Side-chain swaps in a nanobody against an Actinosynnema protein

The target was the subtilisin inhibitor domain-containing protein from Actinosynnema.

Target sequence: MHAKATGLLTALVVAGVVLTPQASAAEATWTDVELMVVHDHGSAVKARLICPPTEESTHPDSQAACAALDAVAGDLDALPVDDQAQCTYEWMPLTASATGMINGTSVQWERQYPNQCVLDSTTGVVFAVEASQPA

Starting nanobody, numbered sequentially along the chain: QVQLQESGGGLVQAGGSLRLSCAASGSTSSDMPFGWYRQAPGKEREQVAGISDGDSTNYADSVKGRFTISRDNDTVYLQMNSLKPEDTAVYYCAAFDLNLRNRRDNLLYWGQGTQVTVSS

Predicted starting complex, target first:
């Protein structure tokens, strides 16, 4: 609208009223990241993980994935390893990647694993994206 | 932490044989899984063979029956028999460091590559 007359604008600015400070704090904790698993000779699977979860989050279990990521303060390399997993170390490598925003911080993370079992035991629910969309 | 060096490449006539070696050094383990890969000009890198921590092996269909991966301590070998011109590529070895507690670095290590050229 054209009601942005200068006088009105100055009042709005002074109104710092725009209480935007609260919104800024909330945005600093936002996560919106594309998670992808690419198999050496096979298909790729991807999921969008949004924390807090919204309907646009396509991860198969966004609630659990967000909780797991929050438990390590967004540090994908700190995800707990399931040392009860009985993996064989067959050479069937795959690549996990995360690109986007985690807790308001830009991330471009990529790690390779010898097989699915090691990926699963290392990253838990966060990269459990196989029920998601093909890439 | 892990360093891989391939050797044994060269020029060979079709039908001939070569044996590639991959020497691992640094923070190595005798039970590391290894793979052999190759990349021909203008093509994507492809897996040729792999060996698990328990010495189970796997092979690409294009090399089954002709190539054999094996391990002796910190050295992994690729015996290549009945070589064809389409086997011409740079061959790379790769290994995973299974010490998951130090994952902030890349777990996958690559060698520098060795050229194999098969003439018709």
């Amino acid at each position: 609208m054209h009601a942005k007359a200068t006088g009105l604008l100055t009042a709005l600015v002074v109104a710092g009223v725009v209480l935007t400070p609260q919104a800024s704090a909330a945005e600093a904790t936002w996560t919106d990241v594309e998670l992808m698993v690419v198999h050496d000779h096979g298909s790729a699977v991807k999921a969008r993980l949004i924390c807090p979860p919204t309907e646009e989050s396509t991860h198969p279990d966004s609630q659990a994935a967000c909780a797991a990521l929050d438990a390590v303060a967004g540090d994908l390399d700190a995800l707990p390893v399931d040392d009860q997993a009985q993996c064989t170390y067959e050479w069937m490598p795959l690549t996990a990647s995360a690109t986007g925003m985690i807790n308001g911080t830009s991330v471009q993370w990529e790690r390779q694993y010898p097989n699915q079992c090691v990926l699963d035991s290392t990253t838990g629910v966060v990269f459990a994206v196989e029920a998601s969309q093909p890439a | 932490q892990v360093q891989l060096q391939e050797s044994g490449g060269g020029l060979v006539q079709a039908g001939g044989s070569l044996r590639l070696s991959c020497a691992a050094s640094g923070s190595t383990s005798s039970d590391m899984p290894f793979g052999w890969y190759r990349q021909a000009p203008g093509k994507e890198r492809e897996q040729v063979a792999g060996i698990s921590d328990g010495d189970s092996t796997n092979y690409a269909d294009s090399v089954k029956g002709r190539f054999t991966i094996s391990r002796d301590n910190d050295t992994v070998y690729l015996q290549m028999n009945s070589l064809k011109p389409e086997d011409t590529a740079v061959y790379y070895c790769a290994a995973f460091d299974l010490n998951l507690r130090n994952r902030r670095d890349n777990l996958l290590y690559w060698g520098q590559g060795t050229q194999v050229t098969v003439s018709s």

All structures and outcomes here were computed predictions, not measurements.

Round 1 made the swap Phe96→Met in the binder's CDR3, where the phenylalanine lay against target Trp91, Pro93, Gln112, Tyr113 and Pro114. The swap was predicted to weaken affinity for the target. The variant could not be placed reliably, so its contacts were unknown, but a flexible methionine may have filled this broad site less firmly than the ring.

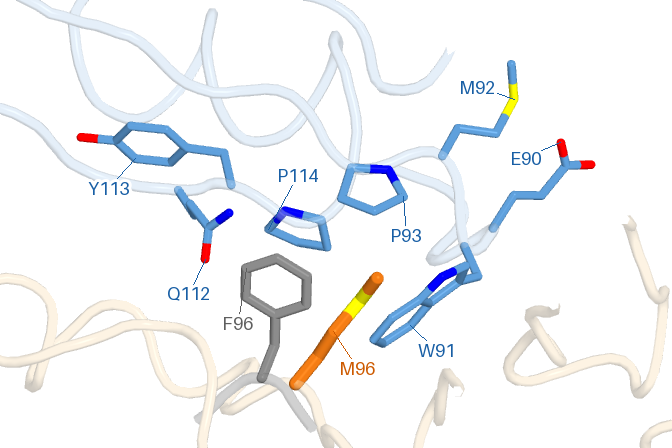
Phe96→Met near target Trp91, Pro93, Tyr113 and Pro114, with the old side chain gray, the new one orange and target residues blue. Only one of the repeated predictions is pictured each time, with dashes for its possible hydrogen bonds; the discussion ignores those that don't recur across predictions.

Round 2 tried Arg103→Gly in CDR3. The arginine hydrogen-bonded to the target backbone at Asp77 and Leu79 and rested on Thr122. This swap lowered the binder's predicted affinity. Glycine only grazed target Asp77, binder Arg104 lost its salt bridges to target Asp75 and Asp77, and binder Phe96 came away from target Gln112. Arg103 probably helped hold the loop where its neighbor could reach the acidic patch.

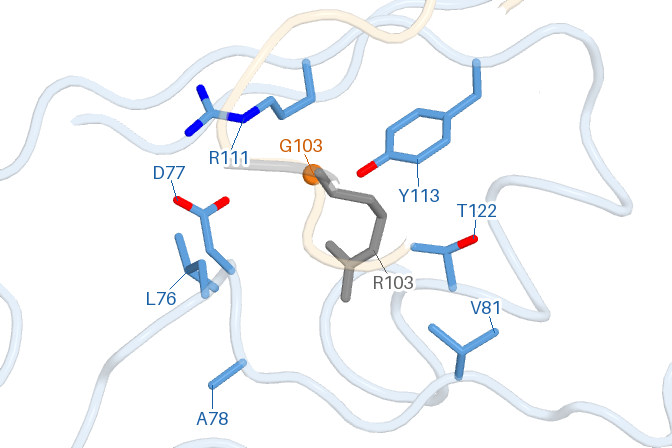
Arg103→Gly beside target Asp77, Val81 and Thr122.

Round 3 introduced Gly35→Ala in CDR1, where the glycine scarcely reached target Trp91. The modelled outcome was a gain in binding. The new methyl group sat against that tryptophan and probably filled a small hydrophobic gap, outweighing a lost hydrogen bond from binder Asn58 to the tryptophan's backbone. Ala35 was carried forward into the working design.

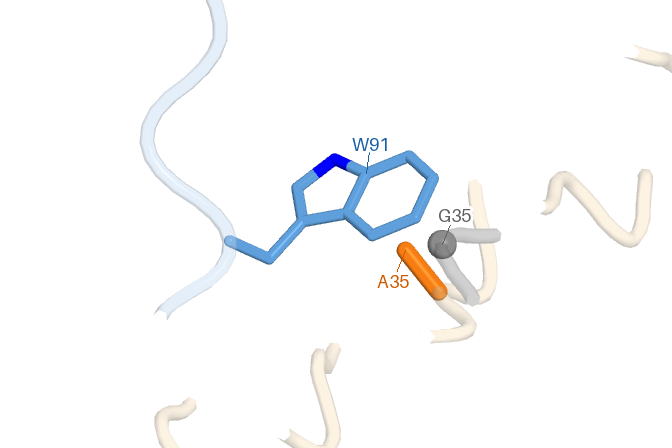
Gly35→Ala next to target Trp91.

Round 4 tested Phe96→Trp, replacing the ring that still met target Trp91, Pro93 and Gln112 through Pro114. The predicted interface was far worse than that of the working design. The new tryptophan kept all those partners except Pro93. Its larger ring may have fitted the site awkwardly, though one lost contact hardly explained so large a drop.

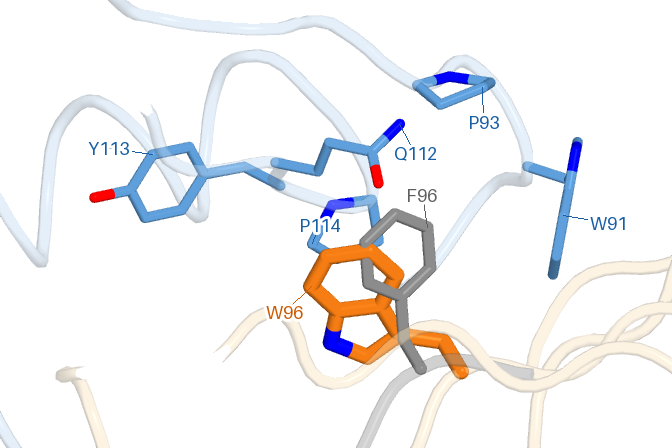
Phe96→Trp among target Trp91, Pro93, Gln112, Tyr113 and Pro114.

Round 5 combined Phe96→His and Leu107→Thr in CDR3. Phe96 occupied its site by target Trp91 and Pro114, while Leu107 only brushed target Gln112. Carrying both swaps, the binder was predicted to bind far worse than the working design. No dependable bound structure emerged. Both swaps made hydrophobic positions more polar, which may have weakened packing, but their effects could not be separated.

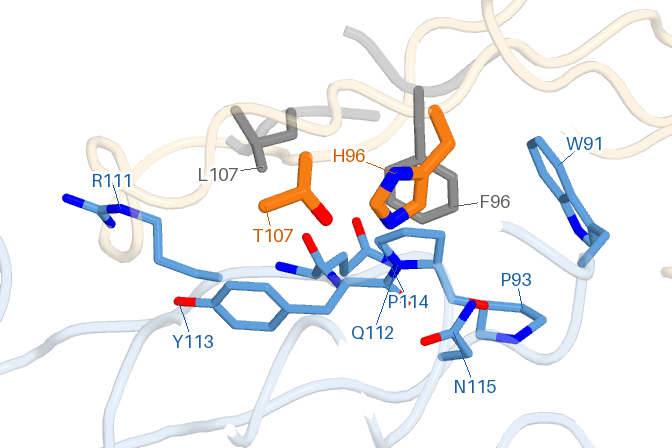
Phe96→His and Leu107→Thr overlaid on the earlier design's pose, near target Trp91, Gln112 and Tyr113.

Round 6 paired Phe34→Leu in CDR1 with Asp53→Glu in CDR2. Phe34 had marginal contact with target Trp91, and Asp53 leaned on target Tyr89. With this pair, binding was expected to decrease sharply relative to the working design. The new residues touched the target much as the old ones had, so the contacts did not explain the loss.

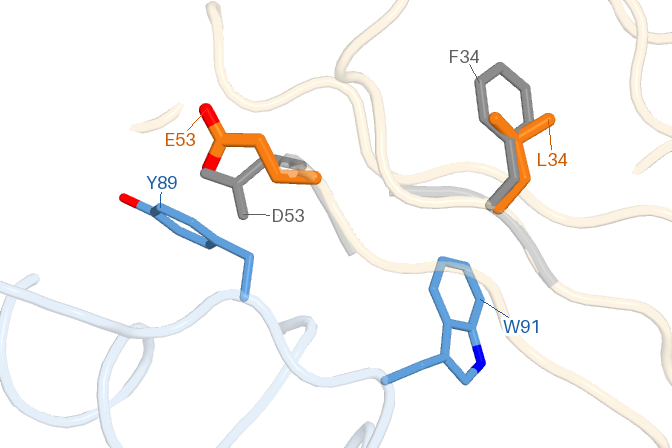
Asp53→Glu and Phe34→Leu with target Tyr89 and Trp91.

Round 7 joined Ser52→Val in CDR2 with Phe96→Leu. The serine skimmed target Tyr89 and Glu90, and the phenylalanine spanned the target surface from Trp91 to Pro114. The pair greatly weakened predicted affinity. The binder's placement was uncertain, and neither swap could be blamed alone, though keeping position 96 hydrophobic was not enough here.

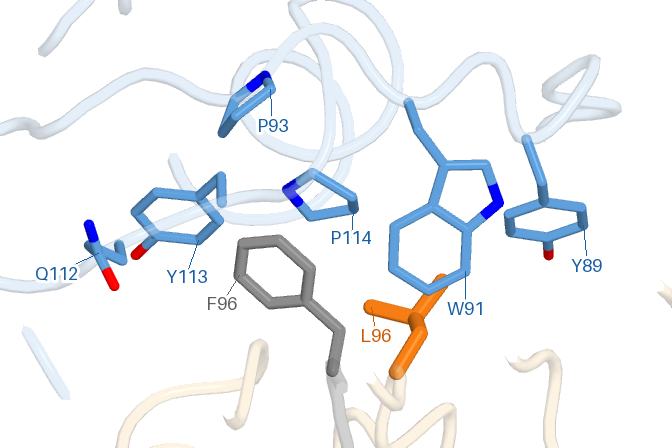
Phe96→Leu near target Tyr89, Trp91, Pro93 and Pro114.

Round 8 made Phe34→His in CDR1 and Arg104→Phe in CDR3. Phe34 lay at the edge of target Trp91, while Arg104 formed salt bridges with target Asp75 and Asp77. Together the swaps lowered computed affinity by a wide margin. The complex could not be modelled with confidence. Phenylalanine could not pair with the aspartates, a plausible cost, although the histidine may also have contributed.

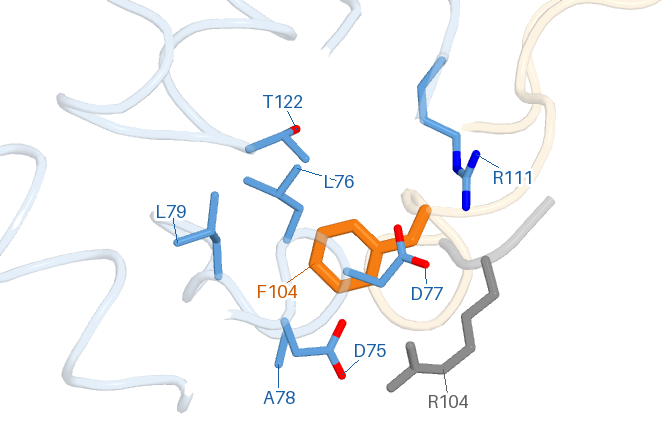
Arg104→Phe beside target Asp75, Asp77 and Arg111.

Round 9 tried Ala35→Phe, where the alanine's methyl group rested on target Trp91. The predicted outcome was a large loss of binding. The variant had no reliable position on the target. Since alanine had outperformed glycine, the space beside the tryptophan probably had room for a methyl group but not a ring.

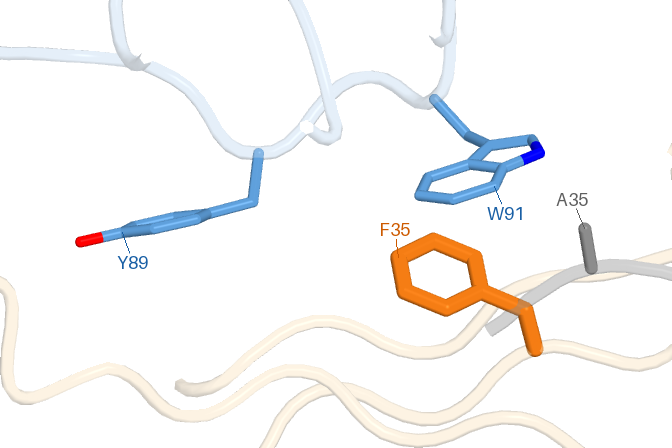
Ala35→Phe with target Tyr89 and Trp91.

Round 10 combined Arg103→Gly and Asp105→Glu in CDR3. Arg103 bonded to the target backbone at Asp77 and Leu79 and now lay against Val81, whereas Asp105 had no consistent partner on the target. The computed interface was worse than that of the working design. Gly103 hardly reached target Asp77, Glu105 found no lasting contact, and binder Arg104 again lost its salt bridges. The resemblance to round 2 suggested that removing Arg103 was the main cause.

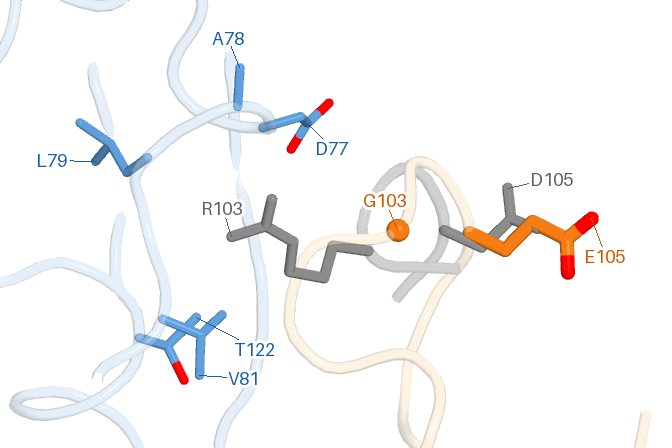
Arg103→Gly and Asp105→Glu with target Asp77, Leu79, Val81 and Thr122.

Round 11 tested Ala94→Gly in CDR3, at another alanine pressed against target Trp91. Carrying this swap, the binder was expected to bind far worse than the working design. Glycine kept only a faint contact with the tryptophan. Removing the methyl group probably opened a gap, the reverse of round 3, and may also have loosened the backbone.

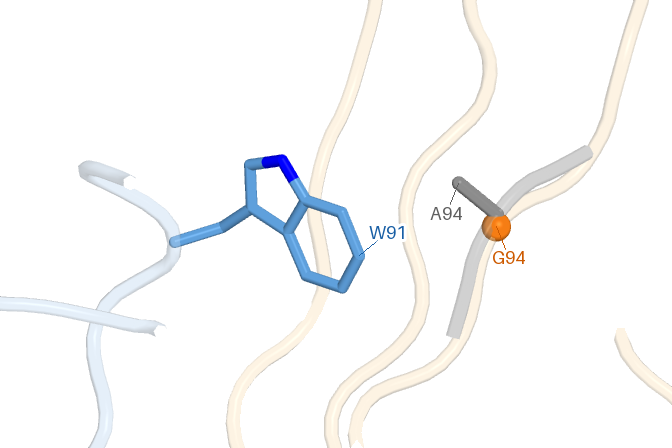
Ala94→Gly next to target Trp91.

Round 12 paired Leu98→Phe with Leu107→Thr in CDR3. Leu98 sat against target Tyr89 and Pro114, and Leu107 lightly touched target Gln112. For this variant, binding was expected to fall steeply relative to the working design. No trustworthy pose was found. Crowding at 98 or lost hydrophobicity at 107 could have been responsible, but neither swap was tried alone.

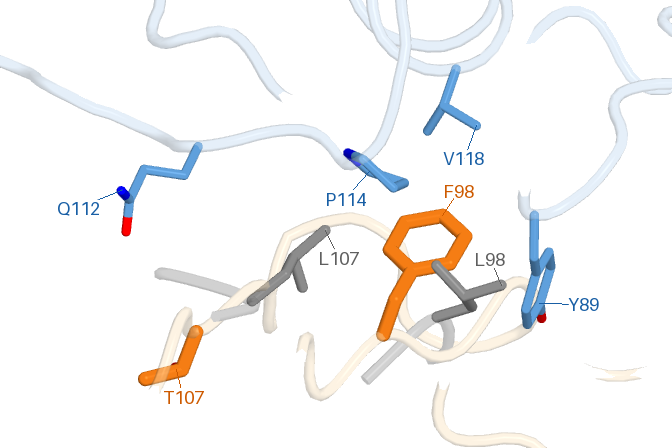
Leu98→Phe and Leu107→Thr near target Tyr89, Gln112, Pro114 and Val118.

Round 13 introduced Asn106→Leu in CDR3, where the asparagine made only glancing contact with target Gln112. The swap was predicted to weaken affinity severely. The bound arrangement was unclear, and so slight an original contact did not account for the result. The polar amide may have supported the loop's shape.

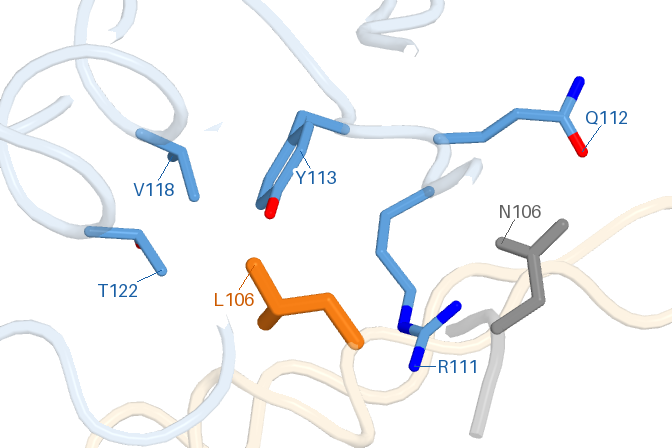
Asn106→Leu overlaid on the earlier design's pose, beside target Arg111, Gln112 and Tyr113.

Round 14 made Pro33→Ala in CDR1, where the proline touched target Tyr89 and Trp91. This lowered the binder's modelled affinity greatly. Alanine kept only the Trp91 contact. Binder Tyr37 lost its hydrogen bond to target Trp91 and met Pro93, binder Phe96 traded target Pro93 and Gln112 for Tyr89, and binder Trp110 gained a hydrogen bond to target Gln112. The rigid proline probably helped keep this version of the interface aligned.

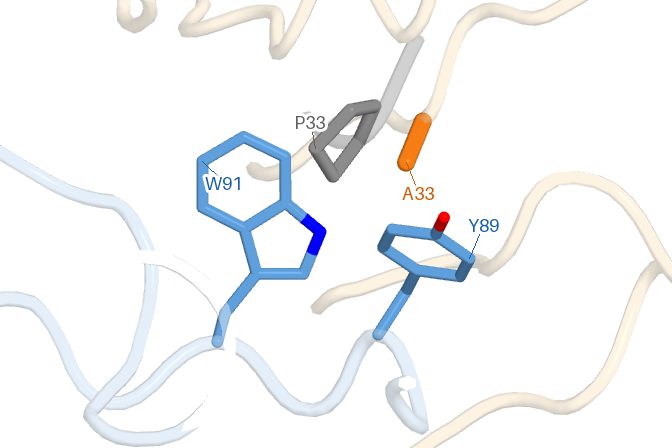
Pro33→Ala with target Tyr89 and Trp91.

Round 15 combined Asp53→Glu and Phe96→Ile. Asp53 lay on target Tyr89, and Phe96 on target Trp91, Pro93 and Gln112 through Pro114. The predicted outcome was a gain in binding, and both swaps entered the working design. Glu53 had no stable target contact, while Ile96 fitted against target Tyr89, Trp91 and Pro114. Binder Arg45 gained a salt bridge to target Asp40, binder Leu107 a backbone-to-backbone hydrogen bond with target Gln112, and binder Leu108 a contact with target Pro93. Meanwhile, binder Pro33 left target Tyr89 and Trp91, and binder Tyr37 lost its hydrogen bond to that tryptophan. The compact, beta-branched isoleucine may have let CDR3 settle differently from the other side chains tried at 96, but neither swap was tested alone, so the credit belonged to the pair.

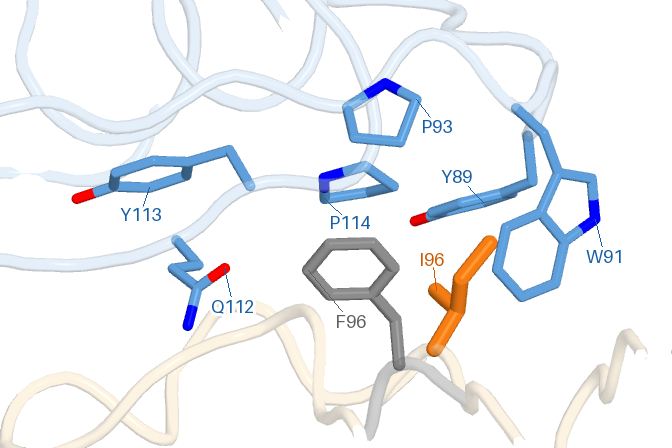
Phe96→Ile among target Tyr89, Trp91, Pro93 and Pro114.

The best design overall carried Gly35→Ala, Asp53→Glu and Phe96→Ile. It was predicted to bind far better than the starting nanobody, with moderate confidence in its modelled interface.

Final sequence: QVQLQESGGGLVQAGGSLRLSCAASGSTSSDMPFAWYRQAPGKEREQVAGISEGDSTNYADSVKGRFTISRDNDTVYLQMNSLKPEDTAVYYCAAIDLNLRNRRDNLLYWGQGTQVTVSS

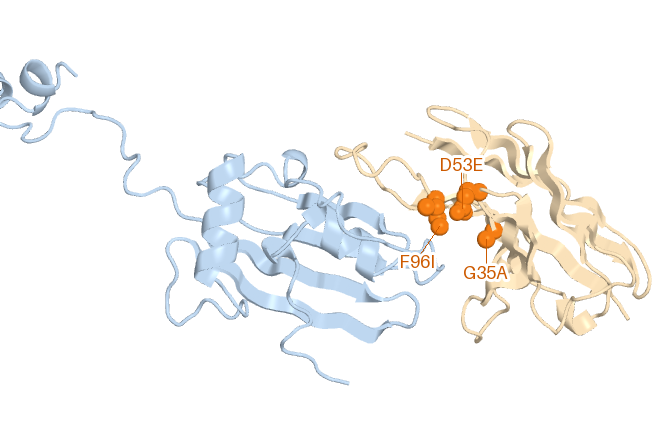
The final complex, with the target pale blue, the binder pale orange and side chains that differ from the start as orange spheres.

Overall, the predictions favored close hydrophobic packing around target Trp91, supplied by binder Ala35, Tyr37, Gln47, Ala94, Ile96 and Leu108, with binder Leu98 on target Tyr89. Alanine suited positions 35 and 94, and the best option at 96 was isoleucine accompanied by Glu53. They also favored arginines at binder 103, bonding to the target backbone at Leu79, and at 104, pairing with target Asp75 and Asp77. In the final model, binder Asn106, Leu107 and Leu108 hydrogen-bonded to the backbone of target Gln112, while binder Arg45 and Arg101 paired with target Asp40 and Asp83, respectively.

The predictions disfavored glycine at binder 35, 94 or 103, phenylalanine at 35, methionine or tryptophan at 96, leucine at 106 and, at least alongside Phe96, alanine at 33. Swaps at 34, 52, 98, 104, 105 and 107, and histidine or leucine at 96, lost ground but were tried only in pairs, so the case for avoiding each was less certain.